# Antibody substitutions against the Cdc25 phosphatase Ibp1

The target is the Cdc25 phosphatase Ibp1 from Dimargaritaceae, possibly a single domain of it.

Target sequence: MTSSAYITEYIDHDELARLVRDPSNVPGKDYLVIDVRTDDYAGGHIPHGLNVPAHQFRDFVPYILTNYATVPLFVVHCALSQVRGPKSARILREILADRAPTGPDAVKPQVKVLRGGITQWVQEYRNDAQLIAEFDHELWDGERDY

Starting antibody Fv, with each chain numbered sequentially: VH: QVQLQESGPGLVKPSETLSLTCTVSGFSGSGLLYHWVRQAPGKGLEWLGVITDDGDTNYNTPFTSRLTISVDTSKNQFSLKLSSVTAADTAVYYCARTNFTANAHWGQGTLVTVSS VL: EIVLTQSPDFQSVTPKEKVTITCRASQSLFNNAHWYQQKPDQSPKLLIKHATQLMSGIPSRFSGSGSGTDFTLTINSLEAEDAATYYCQQLLQAPATFGQGTKLEIK

This is the structural model for those sequences.
Amino acid sequence: MTSSAYITEYIDHDELARLVRDPSNVPGKDYLVIDVRTDDYAGGHIPHGLNVPAHQFRDFVPYILTNYATVPLFVVHCALSQVRGPKSARILREILADRAPTGPDAVKPQVKVLRGGITQWVQEYRNDAQLIAEFDHELWDGERDY
Amino acid sequence: QVQLQESGPGLVKPSETLSLTCTVSGFSGSGLLYHWVRQAPGKGLEWLGVITDDGDTNYNTPFTSRLTISVDTSKNQFSLKLSSVTAADTAVYYCARTNFTANAHWGQGTLVTVSS
Amino acid sequence: EIVLTQSPDFQSVTPKEKVTITCRASQSLFNNAHWYQQKPDQSPKLLIKHATQLMSGIPSRFSGSGSGTDFTLTINSLEAEDAATYYCQQLLQAPATFGQGTKLEIK
């Protein structure tokens, strides 16, 4: 019985930041961040993740499972993590539940949504080059209060 | 500048579908979320769901089986359909838009009464 | 889901007095508590975003404070026009939730 009541699991920005800062955690091995933003991707992102637009996400899951078969933690997010992030996380979790892991290092991966999305991340970490790549302050400062 | 306006029938019969449209005028930008919120007479605010400009939705749990939110970006409109209504669905229905993390823009609200 | 509990539900206050309304969240919001004012027969109006950031056009007698799970809206010198119901809200995670509301009336 794979998901009649799937509940979104979250990770907070401070826990993810600790994972990203720790050099013993290798992105793509110990965790993988998947950013599902589309036309709103510009302006900064969490380093070393994948951008997989939400409308293409289901079609990309086989690639994720092939190339990241042993990753124990997937962190999915969008701009605010209210719509596209939770939907994509559910898709990934459902497909993982339907495909029993195999292989010598098979694990049951966790799929979590970054609470607050990239918007909260930028609020917290916009001045930290370890945690934001390709930051564009004009994009974020120009969008406030409209 | 930015204005949201709800429209639709103010009276709906029990068991039928409540249908509303929110028209957005003025500024439009990327990364915005469009919400439906309702308020039963004398009660607090209840969040129903949200839609992106791409048409992806997320619904509040009690409404997942009855609620459909859709968007028509060519008309700057998004809509609400709530099926199988009862008197408990009588409320003022608001559309709202998120600017980043808060609802800065609200429509004026429209009362929908569910009555025979 | 994140539950927001406001206190008090109702308060009758004298003009010029300081009013404090609290909002407690069932999980940390960090700074993501938002405050709305709703006058009778009107839509909600955003007063404060991100716990402390006063929206443009809102009188300076309004202020917000708090982080984590405990948040406060303060009206430092209440005016008659401040009679309204006040709601806290989180949009940090779906489903978005509101506090139950705090109704202020003028004595």

None of these binders has been made or assayed, so every structure and outcome is a computed prediction.

## Step 1. Light N31H

If the binder is given light N31H, it will likely bind the target worse. Light Asn31, in CDR-L1, lies at the edge of contact with target Gln120 and Gln123. The histidine variant cannot be placed reliably on the target, so we can only infer that a ring suits these glutamines less well than a small amide. The starting design remains the current lead.

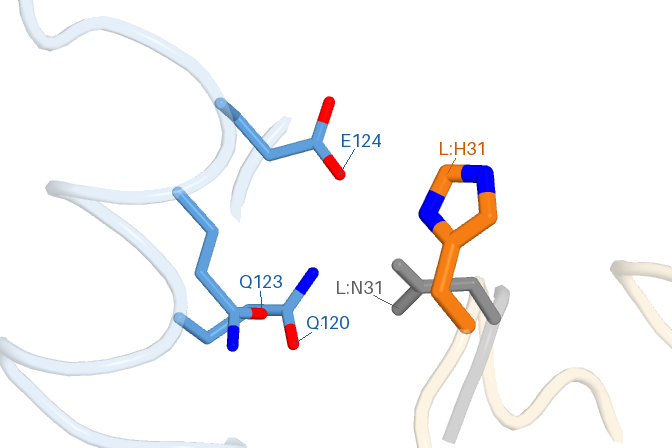
Light N31H near target Gln120, Gln123 and Glu124, with the old side chain gray, the new one orange and the target residues blue. Dashes in these pictures mark polar contacts in a single prediction; some don't hold up in repeat predictions, and the text doesn't count them.

## Step 2. Heavy L33V

It would seem that heavy L33V leaves predicted affinity lower. Heavy Leu33, in CDR-H1, rests against target Leu80, Gln82 and Val83, a largely nonpolar patch. Valine is also hydrophobic but may be too short to reach it, although the variant gives no dependable structure to check. Leucine stays.

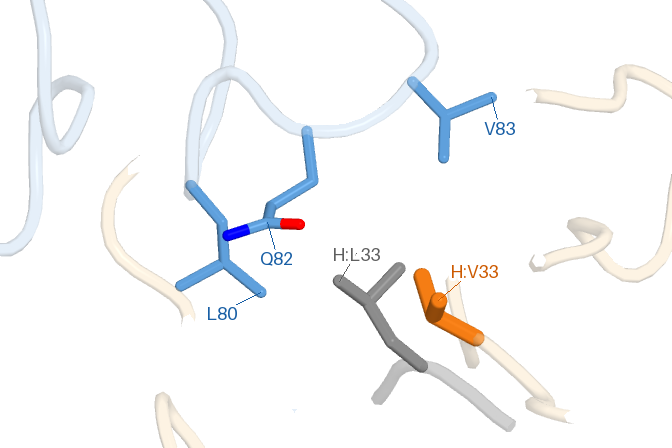
Heavy L33V with target Leu80, Gln82 and Val83.

## Step 3. Light N31F

In predicted binding, the light N31F variant is impaired. Phenylalanine replaces the asparagine beside target Gln120 and Gln123, and the binding geometry is again uncertain. Both a polar ring and a nonpolar ring fare worse here, which suggests that bulk or loss of the amide is the problem. Asparagine stays.

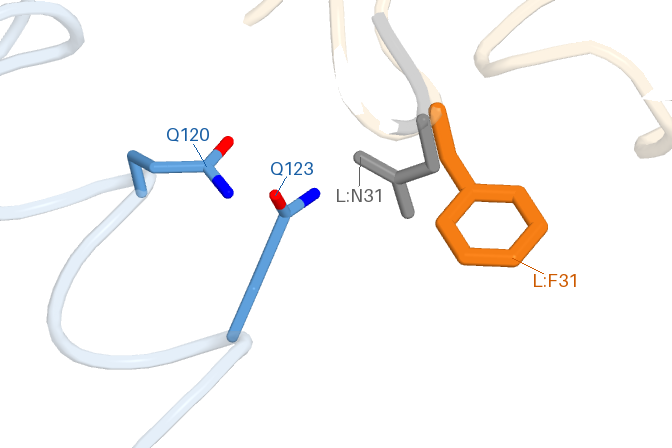
Light N31F beside target Gln120 and Gln123.

## Step 4. Light Q93F

Light Q93F is predicted to make a poorer binder. Light Gln93, in CDR-L3, lies against target Tyr10 and Arg115 and hydrogen-bonds to the arginine. A phenyl ring could in principle pack on either, but it cannot supply that bond. This may be the cost, though the new contacts are unresolved. The current lead keeps glutamine.

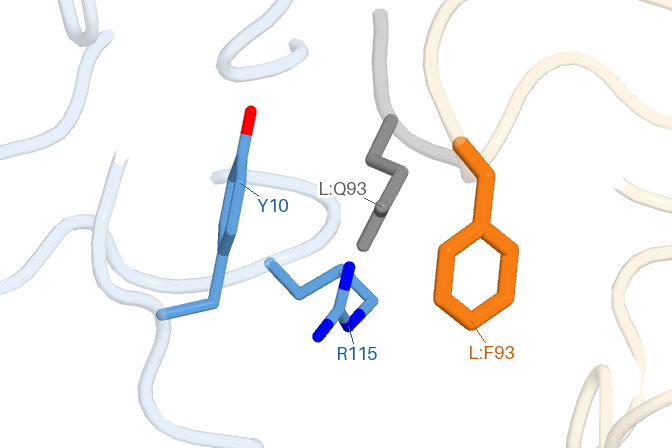
Light Q93F with target Tyr10 and Arg115.

## Step 5. Heavy D56Y and light F30D

The computed outcome for heavy D56Y with light F30D, compared with the current lead, is a loss. Heavy Asp56, in CDR-H2, forms a salt bridge with target Lys87, while light Phe30, in CDR-L1, covers target Asp12 and His13.

Tyrosine removes the charge that pairs with the lysine, and the new aspartate may be repelled by target Asp12. With no trustworthy pose and both changes made together, we cannot assign the blame. Neither is kept.

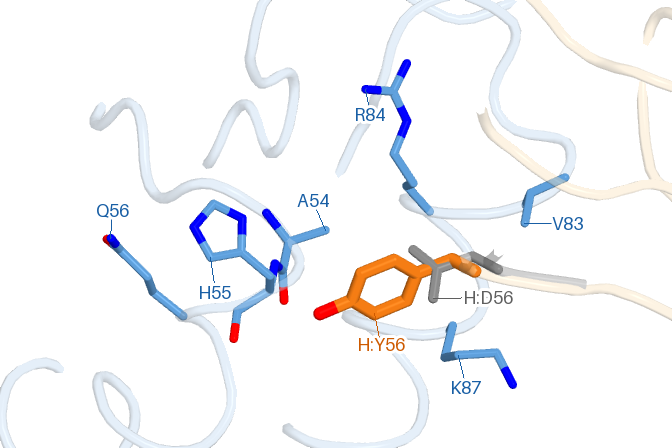
Heavy D56Y among target residues including His55, Val83, Arg84 and Lys87.

## Step 6. Heavy R97S

Given heavy R97S, the binder is expected to hold the target less well. Heavy Arg97, at the base of CDR-H3, only grazes target Tyr146, and the serine variant has no reliable pose, so the contacts explain little. The arginine may support the loop or complement the target's acidic tail. It is retained.

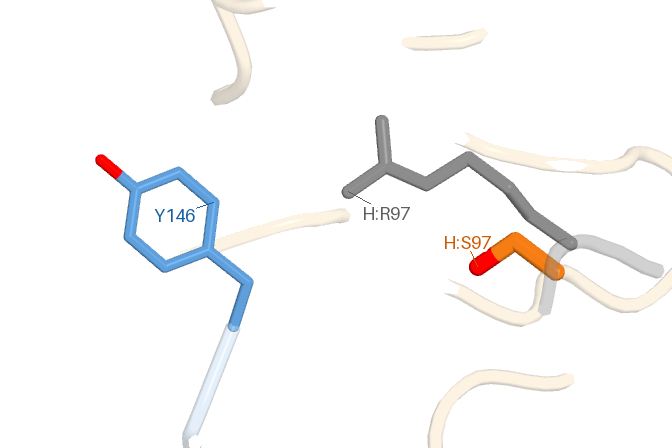
Heavy R97S near target Tyr146.

## Step 7. Light F30S and N32I

Light F30S and N32I together appear to lower modelled affinity. In CDR-L1, light Phe30 packs against target Asp12 and His13, and light Asn32 hydrogen-bonds to target Gln120. Serine offers much less surface, and the isoleucine side chain cannot hydrogen-bond. Either could matter, but the variant's placement is too uncertain to say. Both are dropped.

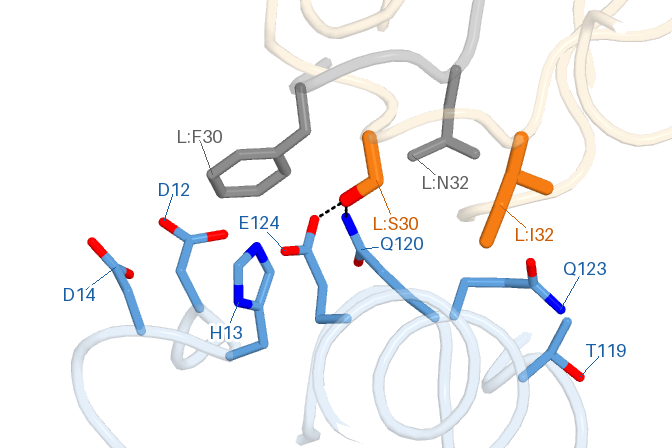
Light F30S and N32I with target residues including Asp12, His13 and Gln120.

## Step 8. Light A94R

The prediction marks light A94R as a probably weaker binder. Light Ala94, in CDR-L3, makes glancing contact with target Tyr10 and Gln82. No convincing complex emerges with arginine, perhaps because a long, charged side chain is hard to accommodate here. The current lead is unchanged.

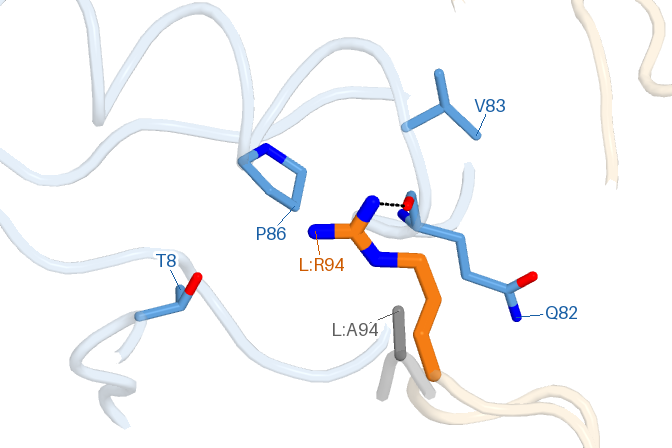
Light A94R with target Thr8, Gln82, Val83 and Pro86.

## Step 9. Heavy T101S

Against the current lead, the predicted outcome for heavy T101S is a gain. Heavy Thr101, in CDR-H3, sits against target Leu80 and Thr119, whereas serine makes no lasting contact. Heavy Phe100 also loses its packing against target Glu143.

Lost contacts do not explain an improvement. One possibility is that threonine's branch next to the backbone restricts the loop unfavorably. Heavy T101S is carried forward in the current lead.

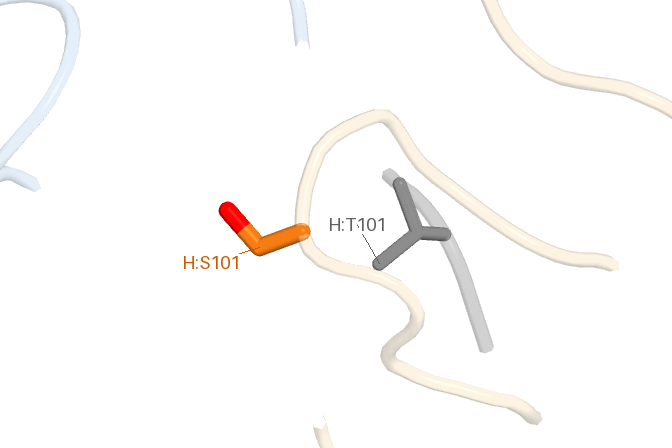
Heavy T101S, with the old binder overlaid on the new pose and no target residue close enough to draw.

## Step 10. Light Q27W

If the current lead receives light Q27W, it is predicted to bind worse. Light Gln27, in CDR-L1, hydrogen-bonds to target Arg115. Tryptophan lacks the amide oxygen that accepts such a bond, and where it would sit is unclear. As in step 4, an aromatic ring seems a poor exchange for a polar partner of this arginine. Glutamine stays.

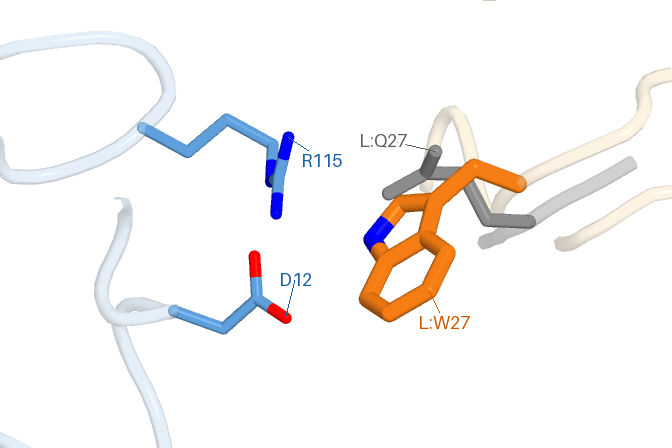
Light Q27W near target Asp12 and Arg115.

## Step 11. Heavy S30R and R97N

It would seem that heavy S30R with R97N leaves computed affinity far lower. In the current lead, heavy Ser30 of CDR-H1 brushes target Asp39 and Asp40, and heavy Arg97 forms a salt bridge with target Asp145.

An arginine beside aspartates looks attractive, but no reliable structure supports that pairing, and asparagine cannot preserve the existing bridge. Step 6 makes the loss of heavy Arg97 a suspect without clearing S30R. Neither substitution is kept.

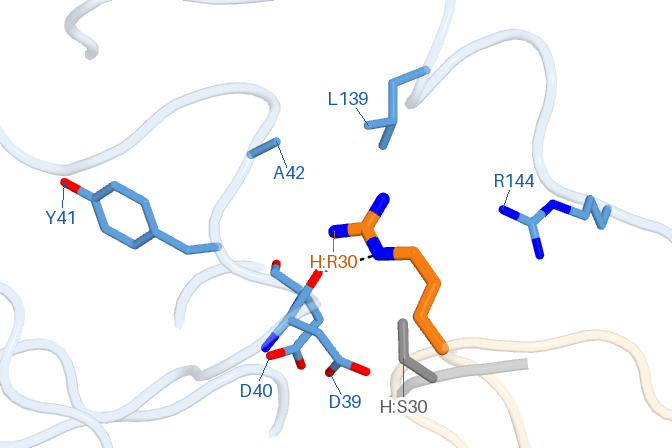
Heavy S30R with target residues including Asp39, Asp40 and Arg144.

## Step 12. Heavy S30L and light A94P

In predicted binding, the variant with heavy S30L and light A94P is greatly improved. Heavy Leu30 packs against target Asp39 and Asp40, which serine hardly reaches. Light Pro94 settles against target Gln82, where alanine makes only marginal contact, and the backbone of light Ser28 gains a hydrogen bond to target Arg115.

Leucine adds surface, and proline may hold CDR-L3 in a suitable shape, but this step cannot divide the credit. Both enter the current lead.

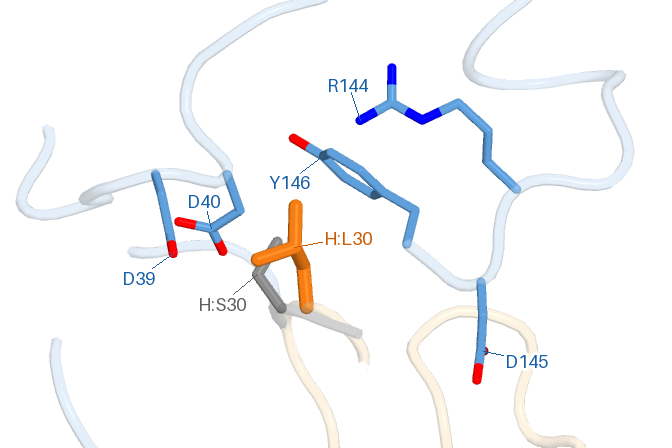
Heavy S30L with target Asp39, Asp40, Arg144, Asp145 and Tyr146.

## Step 13. Heavy G29R and N99Y

Heavy G29R with N99Y is modelled as a probably worse binder. Heavy Gly29, in CDR-H1, has no stable contact, and arginine there only skims target Asp145. In CDR-H3, heavy Asn99 lightly touches target Leu80 and Asp145, while tyrosine packs against that aspartate.

The added contact does not account for the loss. The loops may need glycine's flexibility, or the carboxylate may prefer an amide neighbor. The pair is set aside.

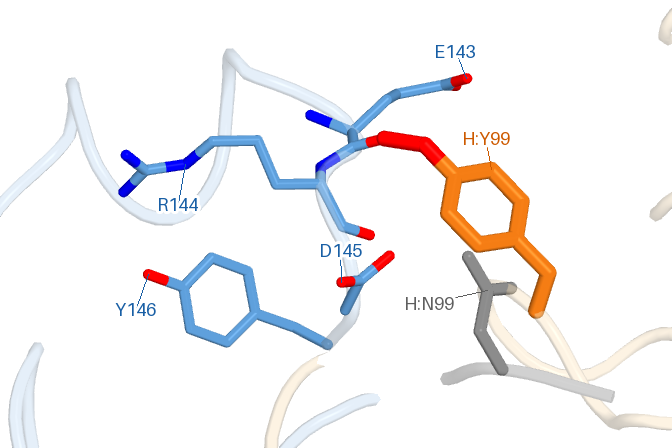
Heavy N99Y beside target Glu143, Arg144, Asp145 and Tyr146.

## Step 14. Heavy S101R

Relative to the current lead, heavy S101R brings a predicted gain in binding. Where serine has no steady partner, arginine lies against target Trp140 and hydrogen-bonds to the backbone of target Leu139, Trp140, Gly142 and Arg144. Its long chain, unbranched near the backbone, ends in a group rich in donors, which plausibly suits the carbonyls of this tail.

The backbones of heavy Leu30 and Phe100 gain hydrogen bonds to target Tyr146 and Thr119, respectively. In exchange, heavy Leu33 leaves target Leu80, and heavy Asp53 approaches the like-charged target Asp39. Target Arg115 also loses its bond to light Ser28 and its packing with light Gln93. Heavy Arg101 is carried forward.

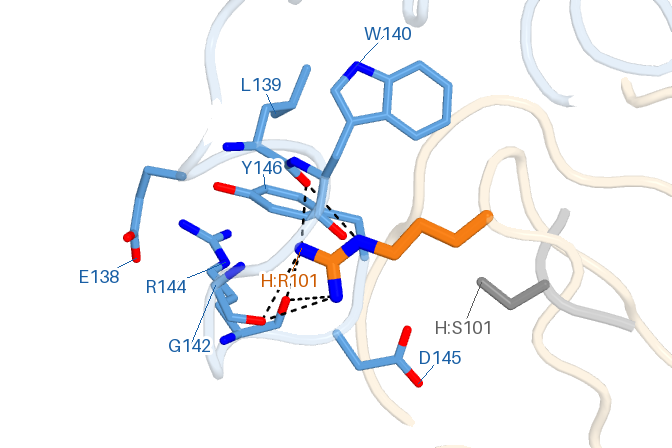
Heavy S101R with target residues including Leu139, Trp140, Gly142 and Arg144.

## Step 15. Heavy L30S

If given heavy L30S, the current lead is expected to bind about the same. Leucine's packing against target Asp39, Asp40 and Tyr146, and its backbone bond to Tyr146, give way to hydrogen bonds with target Thr38 and Asp39. Heavy Arg97 and Asn99 now bond to the target Tyr146 backbone, heavy Leu33 regains target Leu80, and heavy Asp53 no longer crowds target Asp39.

These exchanges appear to balance. That points to light Pro94 as the main contributor in step 12, although the arrival of heavy Arg101 complicates the comparison. Leucine stays.

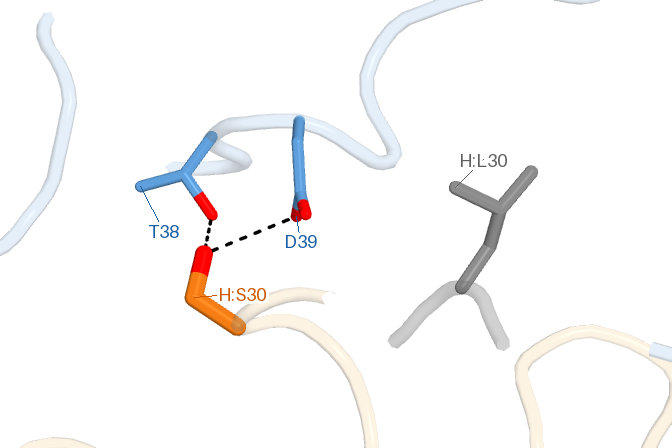
Heavy L30S near target Thr38 and Asp39, with the old binder overlaid on the new pose.

## Step 16. Light L92E

Light L92E appears to leave predicted affinity much lower. Light Leu92, in CDR-L3, packs against target Arg115 and Gln120, and its backbone bonds to target Gln82. Glutamate still meets Arg115 and hydrogen-bonds to Gln120, but it brings a negative charge close to target Asp12.

The backbone bond disappears, as do the bond from light Asn32 to target Gln120 and the packing of light Leu91 on target Gln82. Repulsion and these disturbed neighbors probably outweigh the new bond. Leucine is retained.

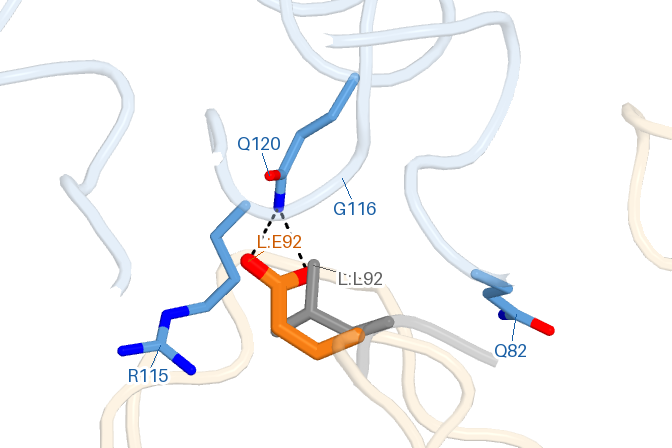
Light L92E with target Gln82, Arg115, Gly116 and Gln120.

## Step 17. Heavy F100E and light L92I

In computed binding, the variant with heavy F100E and light L92I is impaired. Heavy Phe100, in CDR-H3, nestles against target Leu139, Trp140 and Tyr146. Glutamate keeps the Trp140 contact and the backbone bond to target Thr119, and hydrogen-bonds to Tyr146, but gives up the other packing. Light Ile92 contacts target Arg115, Gly116 and Gln120, yet lacks leucine's backbone bond to target Gln82.

Elsewhere, heavy Leu33, Asn99 and His105 gain contacts, while heavy Leu30, heavy Arg101 and light Asn32 lose hydrogen bonds to target Tyr146, Arg144 and Gln120, respectively. Either a charge in a hydrophobic patch or altered branching in CDR-L3 could be responsible. Neither substitution is kept.

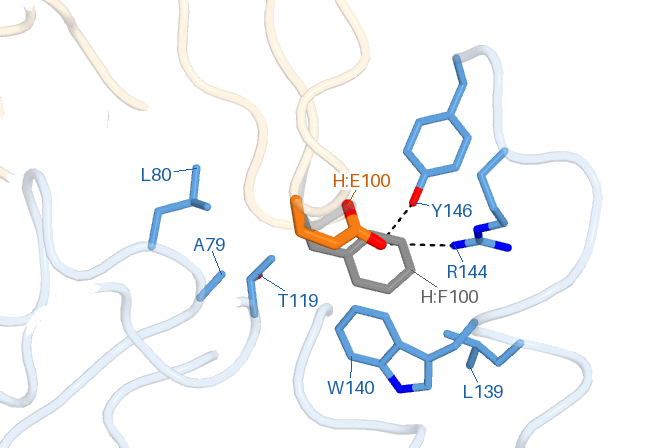
Heavy F100E with target residues including Thr119, Leu139, Trp140 and Tyr146.

## The resulting design and what the target favors

The best design overall is the one from step 14. It carries heavy S30L, heavy T101R (by way of serine) and light A94P, and is predicted to bind far better than the start, with a confidently modelled interface.

Final sequence: VH: QVQLQESGPGLVKPSETLSLTCTVSGFSGLGLLYHWVRQAPGKGLEWLGVITDDGDTNYNTPFTSRLTISVDTSKNQFSLKLSSVTAADTAVYYCARTNFRANAHWGQGTLVTVSS VL: EIVLTQSPDFQSVTPKEKVTITCRASQSLFNNAHWYQQKPDQSPKLLIKHATQLMSGIPSRFSGSGSGTDFTLTINSLEAEDAATYYCQQLLQPPATFGQGTKLEIK

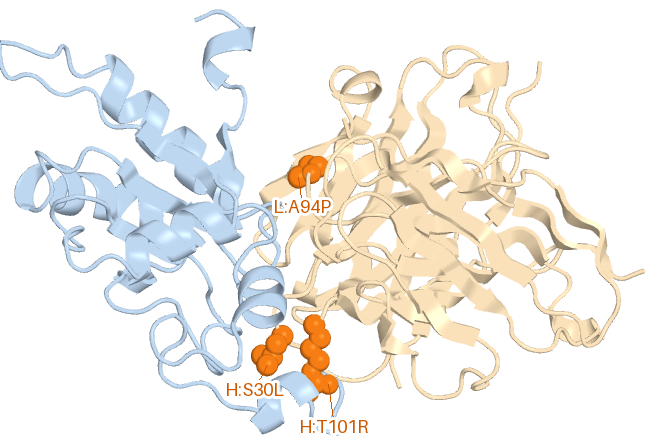
The whole final complex, with the target pale blue, the binder pale orange and the side chains that differ from the start as orange spheres.

On the heavy chain, the predictions favor a CDR-H3 that grips the target's tail, with Arg101 donating hydrogen bonds to its backbone, aromatic Phe100 against Leu139, Trp140 and Tyr146, and the amides of Asn99 and Asn103 at Asp145. They also favor keeping Arg97, a full-length Leu33 by target Gln82, and acidic Asp56 opposite target Lys87. Heavy position 30 accepts either leucine or serine.

On the light chain, they favor Leu92 against target Arg115 and Gln120, compact Pro94 against target Gln82, and Phe30 over target Asp12 and His13. Amides suit the polar partners, with light Asn31 and Asn32 by target Gln120, and light Gln27 and Gln93 by target Arg115. The evidence for heavy Asp56, Asn99 and Phe100 and for light Phe30, Asn32 and Pro94 comes from paired substitutions and is less certain, while heavy Asn103 is never varied.

The predictions argue against replacing the interface amides with aromatic rings, shortening heavy Leu33, removing heavy Arg97, putting arginine at light position 94, and especially placing an acid at light position 92, close to target Asp12.